User: The target is the ribosomal processing cysteine protease Prp from a Bacillota bacterium: MVRVEVYTDAAGKICGFAAEGHSGFAPHGQDIVCAAVSVLLQTAVLGLEEVARIVPQTNIADGYLECHIAPEQAHQPKAEAVLQTMLVGLKAVETEYSDYVKVRVSRI

The starting binder is a nanobody: QVQLVESGGGLVQAGGSLRLSCAASGSFFRLMDLGWYRQAPGKQREVVATSTNGGTINYADSVKGRFTISRDNDKNTVDLQMNNLKPEDTADYYCRALRYPDPGSSEEYWGQGTQVTVSS

This is the structural model for those sequences.
Amino acid sequence: MVRVEVYTDAAGKICGFAAEGHSGFAPHGQDIVCAAVSVLLQTAVLGLEEVARIVPQTNIADGYLECHIAPEQAHQPKAEAVLQTMLVGLKAVETEYSDYVKVRVSRI
Amino acid sequence: QVQLVESGGGLVQAGGSLRLSCAASGSFFRLMDLGWYRQAPGKQREVVATSTNGGTINYADSVKGRFTISRDNDKNTVDLQMNNLKPEDTADYYCRALRYPDPGSSEEYWGQGTQVTVSS
Repeated sequence: MVRVEVYTDAAGKICGFAAEGHSGFAPHGQDIVCAAVSVLLQTAVLGLEEVARIVPQTNIADGYLECHIAPEQAHQPKAEAVLQTMLVGLKAVETEYSDYVKVRVSRI
Repeated sequence: QVQLVESGGGLVQAGGSLRLSCAASGSFFRLMDLGWYRQAPGKQREVVATSTNGGTINYADSVKGRFTISRDNDKNTVDLQMNNLKPEDTADYYCRALRYPDPGSSEEYWGQGTQVTVSS
């Protein structure tokens, strides 16, 4: 199972996210569930930097991805659009593949 | 697929400088761990400098203070500025990238190498 945590502040603005694990849907290289989650997360990192002009703090390694932005950055409209779009996509994938993906939204 | 192309190698006198550049193909360069490695004749390939996707930089002890790694995410390049070169820096220099296409996997890519020769 892939577990995605999305972190929000008190106003509901996304300020970070983390993912770990394996979907177990198919072998590596053929796992469309892992690919879908990965593209959503990695595109959000790219969108923060290239669209919102925010350099996020990242830690991306084998089996782990983490991304954070400062609270003031989370309130910028372009950052909000990028990150909320990511969450919309993650929830859609979770709905389609609920045995393989879990998305949790956590305040703080 | 990521392709890595090195340039900037050549012959230089001891005490001189060279700048190596590695150009990467692909859209996910920002997310890669990058590094420069070298292999002298008859020796194993060794790490020279690394730059993680999170911005952590590390150098081999033998090059600290002389070499500087830098990345340009807009141009998809990782460079190695080599100053105060010594004959023992003579080697083939290789660019390496690690890509993490999904949680639980990693992909390693190497360039073709560029030769650096430091003469006394």

Where does it sit?

Reply: Across a target helix carrying Cys34, Gln42, Val45, Leu46 and Glu49, and the neighbouring stretch from Thr58 to Asp62. The binder reaches these with all three CDR loops. Numbering is sequential along each chain, with no antibody scheme. All structures and binding effects here are computed, not measured. Each round swaps binder residues in the reference, the best design so far.

User: The binder's Asn53 hydrogen-bonds to the target's Thr58 and Ile60, and its Asp102 rests on the target's Cys34. Does N53F + D102N weaken or strengthen the grip?

Reply: It weakens it greatly, by prediction, and no reliable pose emerges to show new contacts. Phenylalanine cannot make asparagine's side-chain hydrogen bonds, a plausible cause, though D102N may contribute.

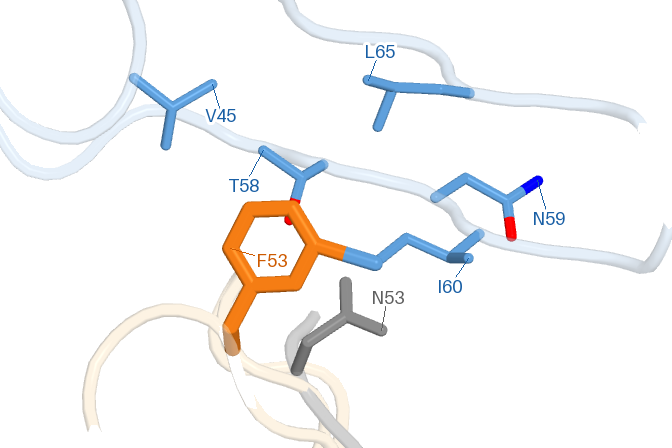
N53F near the target's Thr58 and Ile60, with the old side chain gray, the new one orange and target residues blue. Only one of the repeated predictions is pictured each time, with dashes for its possible hydrogen bonds; the text counts only contacts that most of the models share.

User: Besides Asp102 on the target's Cys34, binder Pro101 grazes target Ser38 and Gln42, and binder Gly104 grazes target His22, Asp62 and Gly63. Assume P101S + D102R + G104S. Is binding predicted to drop?

Reply: Yes, steeply, with the pose uncertain. Replacing both a proline and a glycine may upset the shape of CDR3, and the charge at 102 is reversed too.

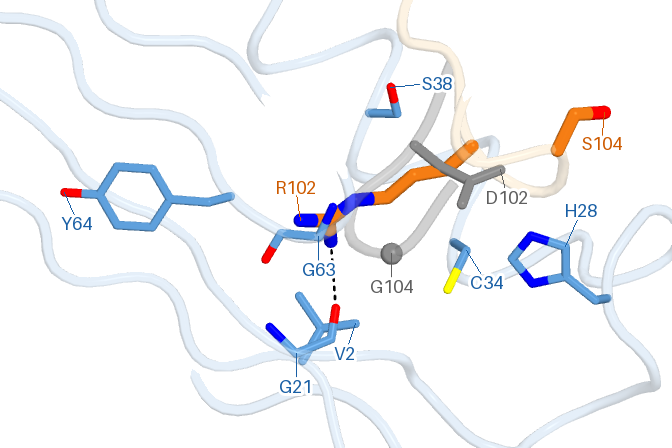
D102R and G104S near the target's His28, Cys34 and Gly63.

User: Next to Gly104, the binder's Ser105 makes a backbone hydrogen bond to the target's Asp62. Weaker or stronger with G104D + S105D?

Reply: Much weaker, as modelled, with no dependable pose. Two new negative charges near the target's Asp62 could be repelled.

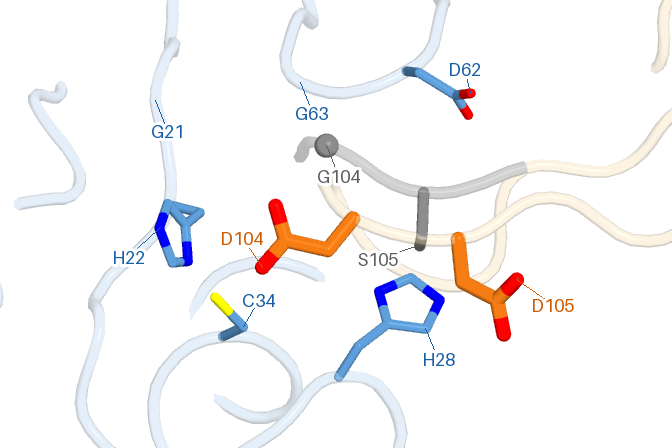
G104D and S105D near the target's His22, Asp62 and Gly63.

User: Binder Arg30 forms a salt bridge with target Glu49, packs on Leu46 and hydrogen-bonds to Pro56 and Thr58. Binder Tyr100 lies on target Ile60, Ala61 and Asp62, its backbone bonded to Gln42. Would R30G + Y100W give a stronger or weaker binder?

Reply: A far weaker one is predicted, and it cannot be placed with confidence. Glycine gives up everything the arginine side chain does, while tryptophan may be too bulky. The start remains the reference.

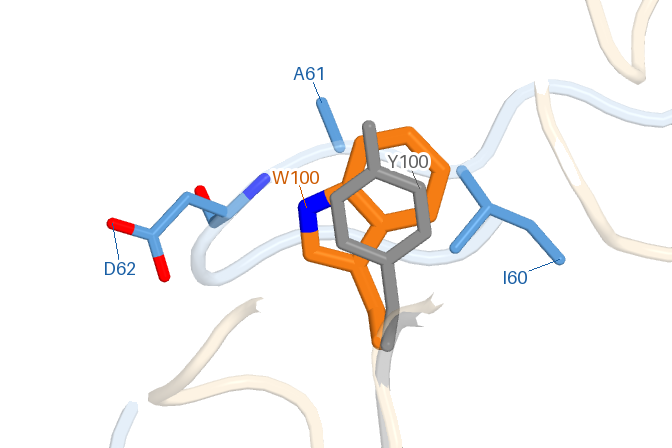
Y100W beside the target's Ile60, Ala61 and Asp62.

User: Binder Phe28 packs on target Leu46, and Asp102 is still on target Cys34. Does F28T + D102Y loosen or tighten the grip?

Reply: It tightens it in the prediction, and this becomes the reference. Thr28 has no lasting contact, but Tyr102 covers the target's Gly29, Cys34 and Ala35. A ring may suit these small, uncharged residues better than a carboxylate, though neither swap is tested alone.

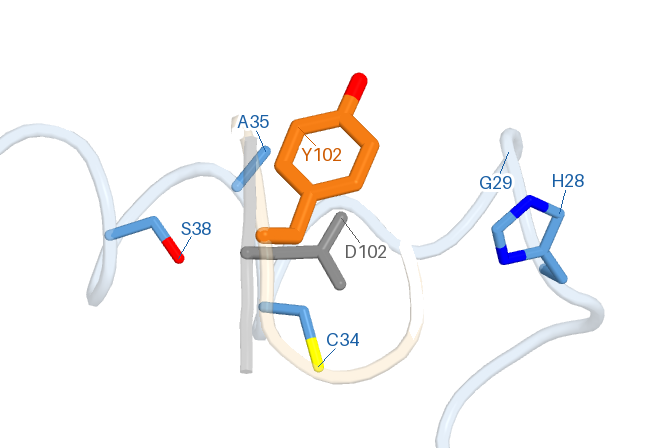
D102Y by the target's Gly29, Cys34 and Ala35.

User: Binder Leu31 nestles among target Gln42, Val45, Leu46 and Ile60, and binder Pro103 touches target Cys34 and Gly63. Suppose L31V + P103Y. Is binding expected to fall?

Reply: Yes, sharply, and the pose is unresolved. Valine may be too short to fill that mostly hydrophobic patch, or tyrosine too large at 103.

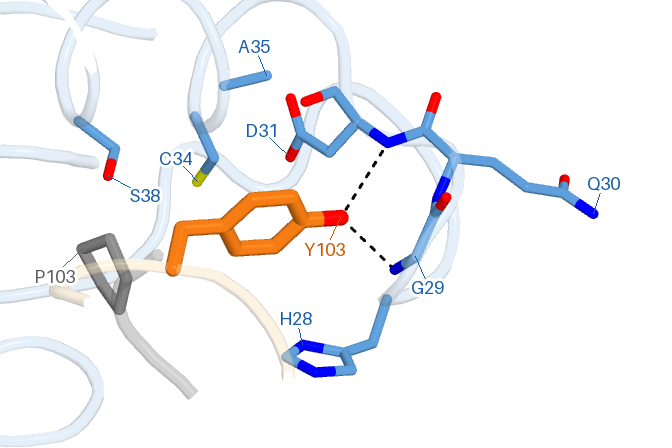
P103Y near the target's Gly29, Asp31 and Cys34.

User: Binder Tyr100 still lies along target Ile60 to Asp62, while binder Ser105 now only brushes Asp62. Weaker or stronger with Y100E + S105Y?

Reply: Far weaker, by prediction, with no trustworthy pose. Glutamate would replace ring packing with a negative charge beside the target's Asp62, which seems unfavorable, although S105Y could also matter.

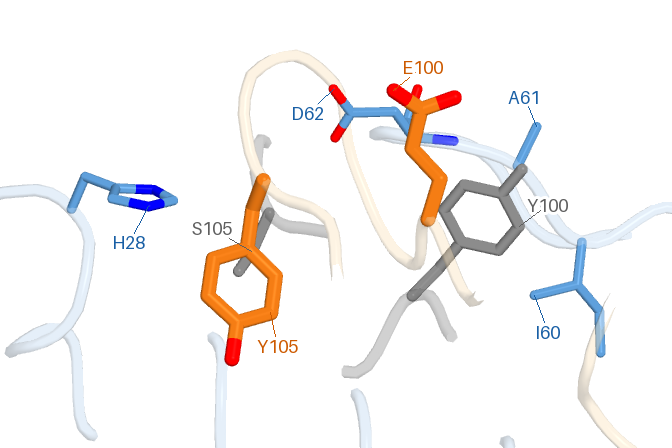
Y100E and S105Y, laid onto the earlier design's pose, near the target's His28, Ile60 and Asp62.

User: Binder Asn53 and Tyr100 both touch target Ile60, and the backbone of binder Gly104 now bonds to target Asp62. If N53D + Y100H + G104D were made, would you call the result stronger or weaker?

Reply: Much weaker, as computed, and its position is unclear. Aspartate lacks the amide that lets asparagine donate a hydrogen bond to the target's backbone at Ile60, but any of the three swaps could be responsible.

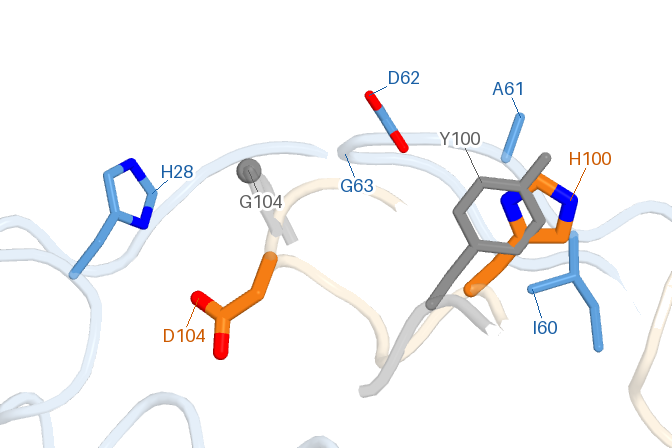
Y100H and G104D near the target's Ile60, Asp62 and Gly63.

User: In CDR3, Tyr100 lies on target Ile60 to Asp62, Pro101 skims target Ser38 and Gln42, and Tyr102 covers target Gly29, Cys34 and Ala35. Does Y100F + P101A + Y102L weaken or strengthen the hold?

Reply: It is predicted to weaken it severely, leaving no credible pose. Y100F removes only a hydroxyl, so the lost proline stiffness or the lost ring at 102 may matter more, but no contacts are available to decide.

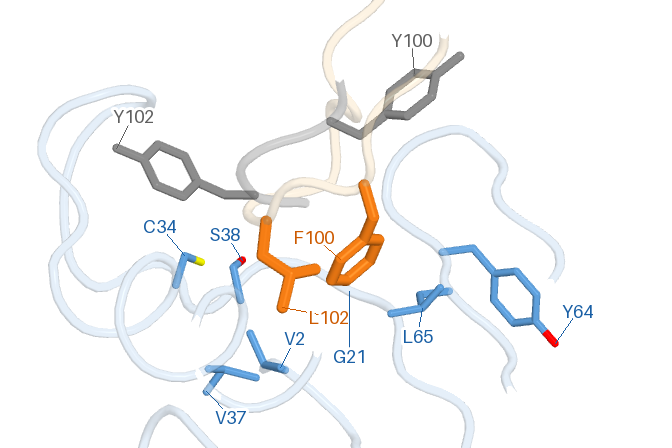
Y102L and Y100F, with the target's Cys34, Ser38 and Tyr64.

User: Binder Leu31 sits against target Val45, Leu46 and Ile60, and binder Gly104 bonds to target Asp62. Assume L31H + G104H. Is binding predicted to drop?

Reply: Yes, a long way, and the pose is in doubt. A polar ring probably suits that greasy patch poorly, and position 104 may have little room for a side chain.

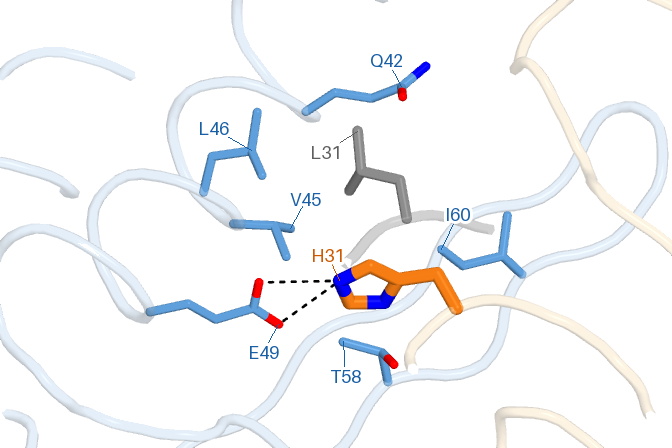
L31H among the target's Gln42, Val45, Leu46 and Ile60.

User: Binder Gly54 just reaches target Gln57 and Thr58, and Gly104 keeps its bond to target Asp62. Weaker or stronger with G54Y + G104L?

Reply: Far weaker in the model, with no settled pose. Glycine allows backbone turns that larger residues resist, so either loop could be distorted. The F28T + D102Y design is still the reference.

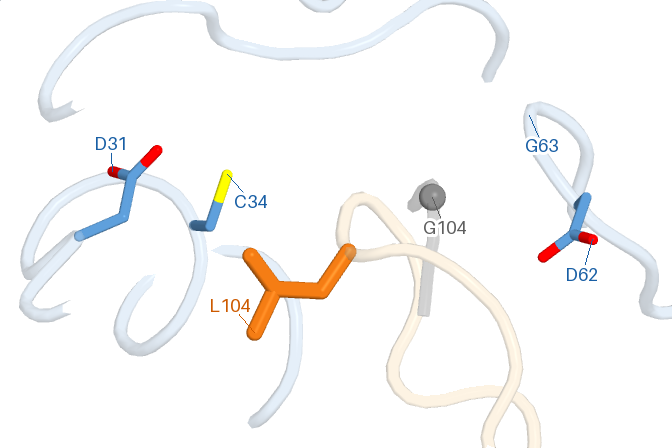
G104L near the target's Asp31, Cys34 and Asp62.

User: Binder Ile57 has no steady partner, and binder Pro103 rests on target Cys34 and Gly63. Would I57T + P103L make a stronger or weaker binder?

Reply: Stronger, by prediction, so both swaps carry forward. Thr57 stays clear of the target, while Leu103 packs on the target's Gly29, Gln30, Asp31 and Ala35. Binder Tyr102 moves from target Cys34 and Ala35 toward Val39 and Gln42, and the backbone of binder Ser105 bonds to target His28. Leucine may let CDR3 resettle, although an indirect effect of I57T is possible.

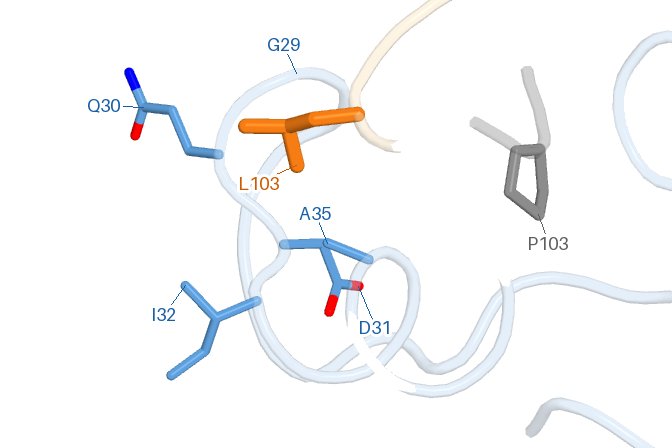
P103L, with the old binder laid onto the new pose, by the target's Gly29, Gln30, Asp31 and Ala35.

User: Binder Thr28 and Leu98 make no lasting contact, and binder Tyr102 now lies on target Ser38, Val39 and Gln42. Does T28W + L98I + Y102S weaken or strengthen the grip?

Reply: It strengthens the predicted grip, giving a new reference. Trp28 packs on the target's Gln42 and Leu46, Ser102 touches its Cys34, and Ile98 remains out of contact. Binder Leu103 leaves target Gly29 to Asp31 for the hydrophobic Val2 and Ala19. Perhaps the large ring at 28 covers the helix while a small residue at 102 lets the leucine reach further, but the credit cannot be divided.

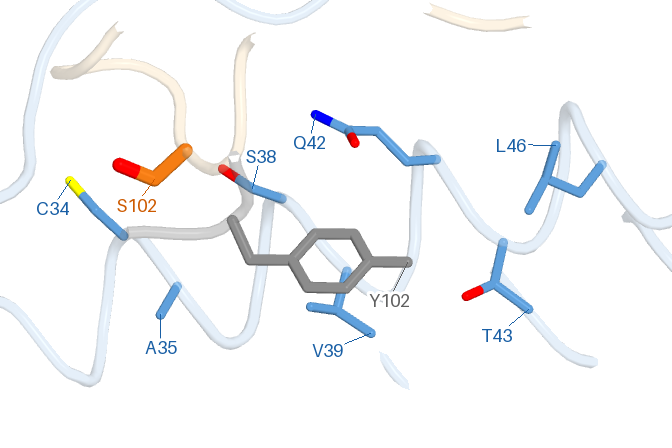
Y102S along the target's Cys34, Ser38, Val39 and Gln42.

User: Binder Gly54 brushes target Thr58, Tyr100 lies on target Ile60 to Asp62, and the Gly104 backbone now bonds to target His28. Suppose G54N + Y100V + G104D. Is binding expected to fall?

Reply: Yes, it is predicted to fall. Asn54 makes only glancing contact. Val100 keeps the backbone bond to target Gln42 but no longer reaches Asp62. Asp104 gains contacts with target His28, Gly29 and Cys34, yet sits near the like charge of target Asp31, and binder Ser105 loses its bond to target Asp62. Repulsion and thinner packing may outweigh the gains.

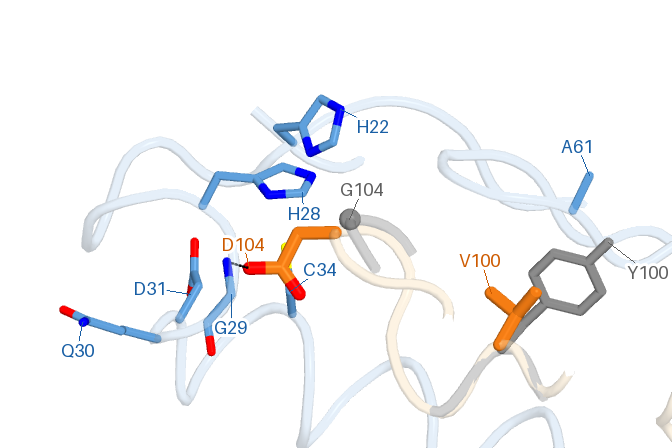
G104D and Y100V, with the target's His28, Asp31, Cys34 and Ala61.

User: Binder Ser102 touches target Cys34. Binder Leu103 packs on target Val2, Ala19, Gly63 and Tyr64, its backbone bonded to Ser38 and Gly63. Weaker or stronger with S102G + L103F?

Reply: Weaker, as modelled. Phe103 adds packing on the target's Val37 and Leu41 but loses both backbone bonds, and Gly102 leaves Cys34. The ring may displace a now looser loop, though new backbone bonds from binder Pro101 and Gly104 make that explanation uncertain.

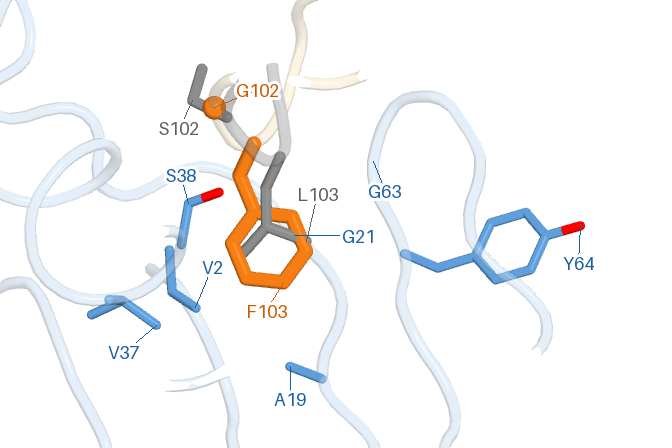
L103F and S102G among the target's Val2, Ala19, Val37 and Tyr64.

User: Binder Asp33 lightly touches target Ile60, as binder Pro101 does target Ser38 and Gln42. If D33Y + P101N were made, would the result be stronger or weaker?

Reply: Much weaker, by prediction, with no convincing pose. Such slight contacts don't explain it; the proline may matter mainly for loop shape.

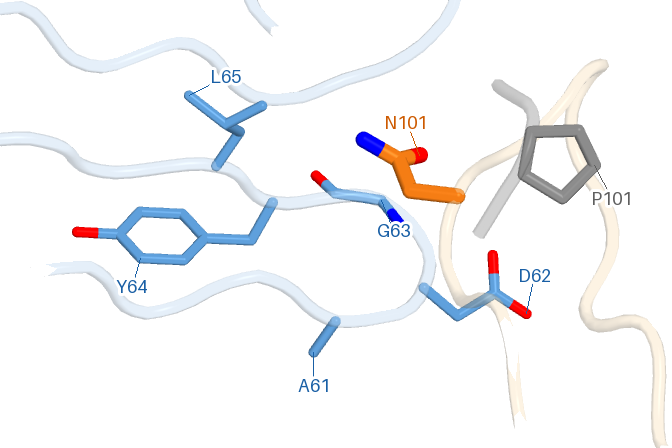
P101N, laid onto the earlier design's pose, near the target's Asp62, Gly63 and Tyr64.

User: Binder Trp28 covers target Gln42 and Leu46, Asn53 bonds to target Thr58 and Ile60, and Ser102 touches target Cys34. Does W28F + N53S + S102F loosen or tighten the hold?

Reply: It loosens it greatly in the prediction. Phe28 keeps the same partners, but Ser53 loses the hydrogen bonds. Phe102 lies on target Ala35, Ser38 and Val39, while binder Leu31 slips off target Leu46 and binder Leu103 off target Ala19. An earlier reference tolerates a ring at 102, so the lost bonds at 53 are the likelier cause.

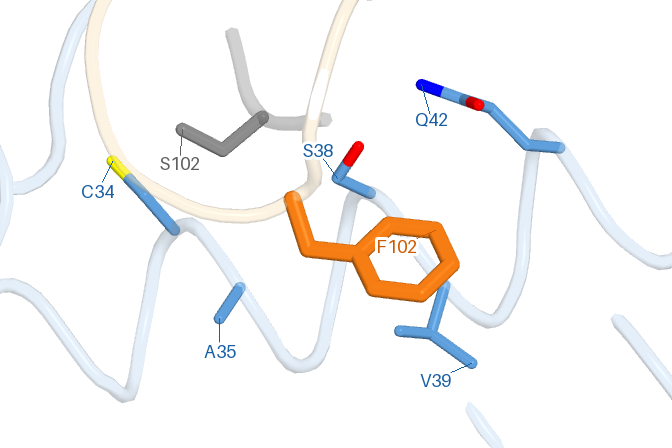
S102F against the target's Ala35, Ser38 and Val39.

User: Binder Gly54 grazes target Thr58, and binder Leu103 sits among target Val2, Ala19, Gly63 and Tyr64. Assume G54A + L103S. Is binding predicted to drop?

Reply: Yes, heavily. Ala54 adds only faint contacts, and Ser103 leaves the pocket, merely skimming the target around His28 and Cys34. Binder Asn53, Gly104 and Ser105 each lose a hydrogen bond. Serine is probably too small and polar to anchor the loop, though G54A may disturb neighbouring Asn53.

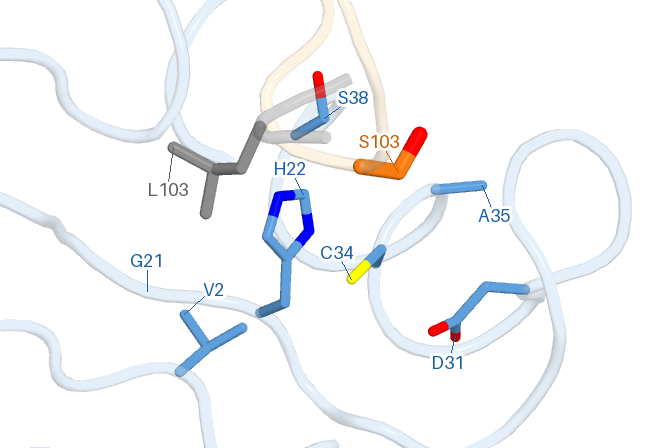
L103S, with the target's Val2, Asp31, Cys34 and Ala35.

User: Which design comes out best?

Reply: The reference from round 13, which differs from the start by F28W + I57T + L98I + D102S + P103L. It is predicted to bind far better, with a confidently modelled interface: QVQLVESGGGLVQAGGSLRLSCAASGSWFRLMDLGWYRQAPGKQREVVATSTNGGTTNYADSVKGRFTISRDNDKNTVDLQMNNLKPEDTADYYCRAIRYPSLGSSEEYWGQGTQVTVSS

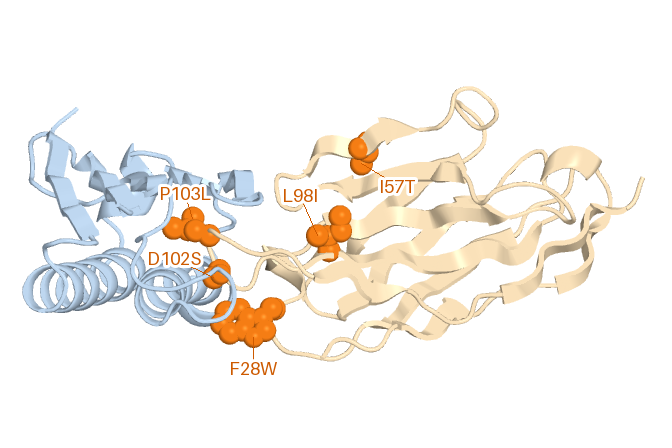
The final complex, with the target pale blue, the binder pale orange and side chains that differ from the start as orange spheres.

User: So what does this target want from a binder?

Reply: The predictions favor hydrophobic cover on the helix around the target's Gln42, Val45 and Leu46, supplied by binder Trp28 and Leu31. Alongside, they favor polar partners: binder Arg30 for target Glu49, binder Asn53 for target Thr58 and Ile60, and framework Asp74 in a salt bridge with target Arg53.

In CDR3 they favor tyrosine at 100 along target Ile60 to Asp62, and leucine at 103 against target Val2, Ala19 and Tyr64, with a small serine at 102. The loop's backbone bonds to target His28, Ser38, Gln42, Asp62 and Gly63, so its shape probably matters as much as its side chains.

They argue against replacing binder Gly54, Pro101 or Gly104, shrinking Leu31 or Leu103, losing Asn53's hydrogen bonds, or adding acids near target Asp31 and Asp62. Because every round combines swaps, each of these preferences is an inference.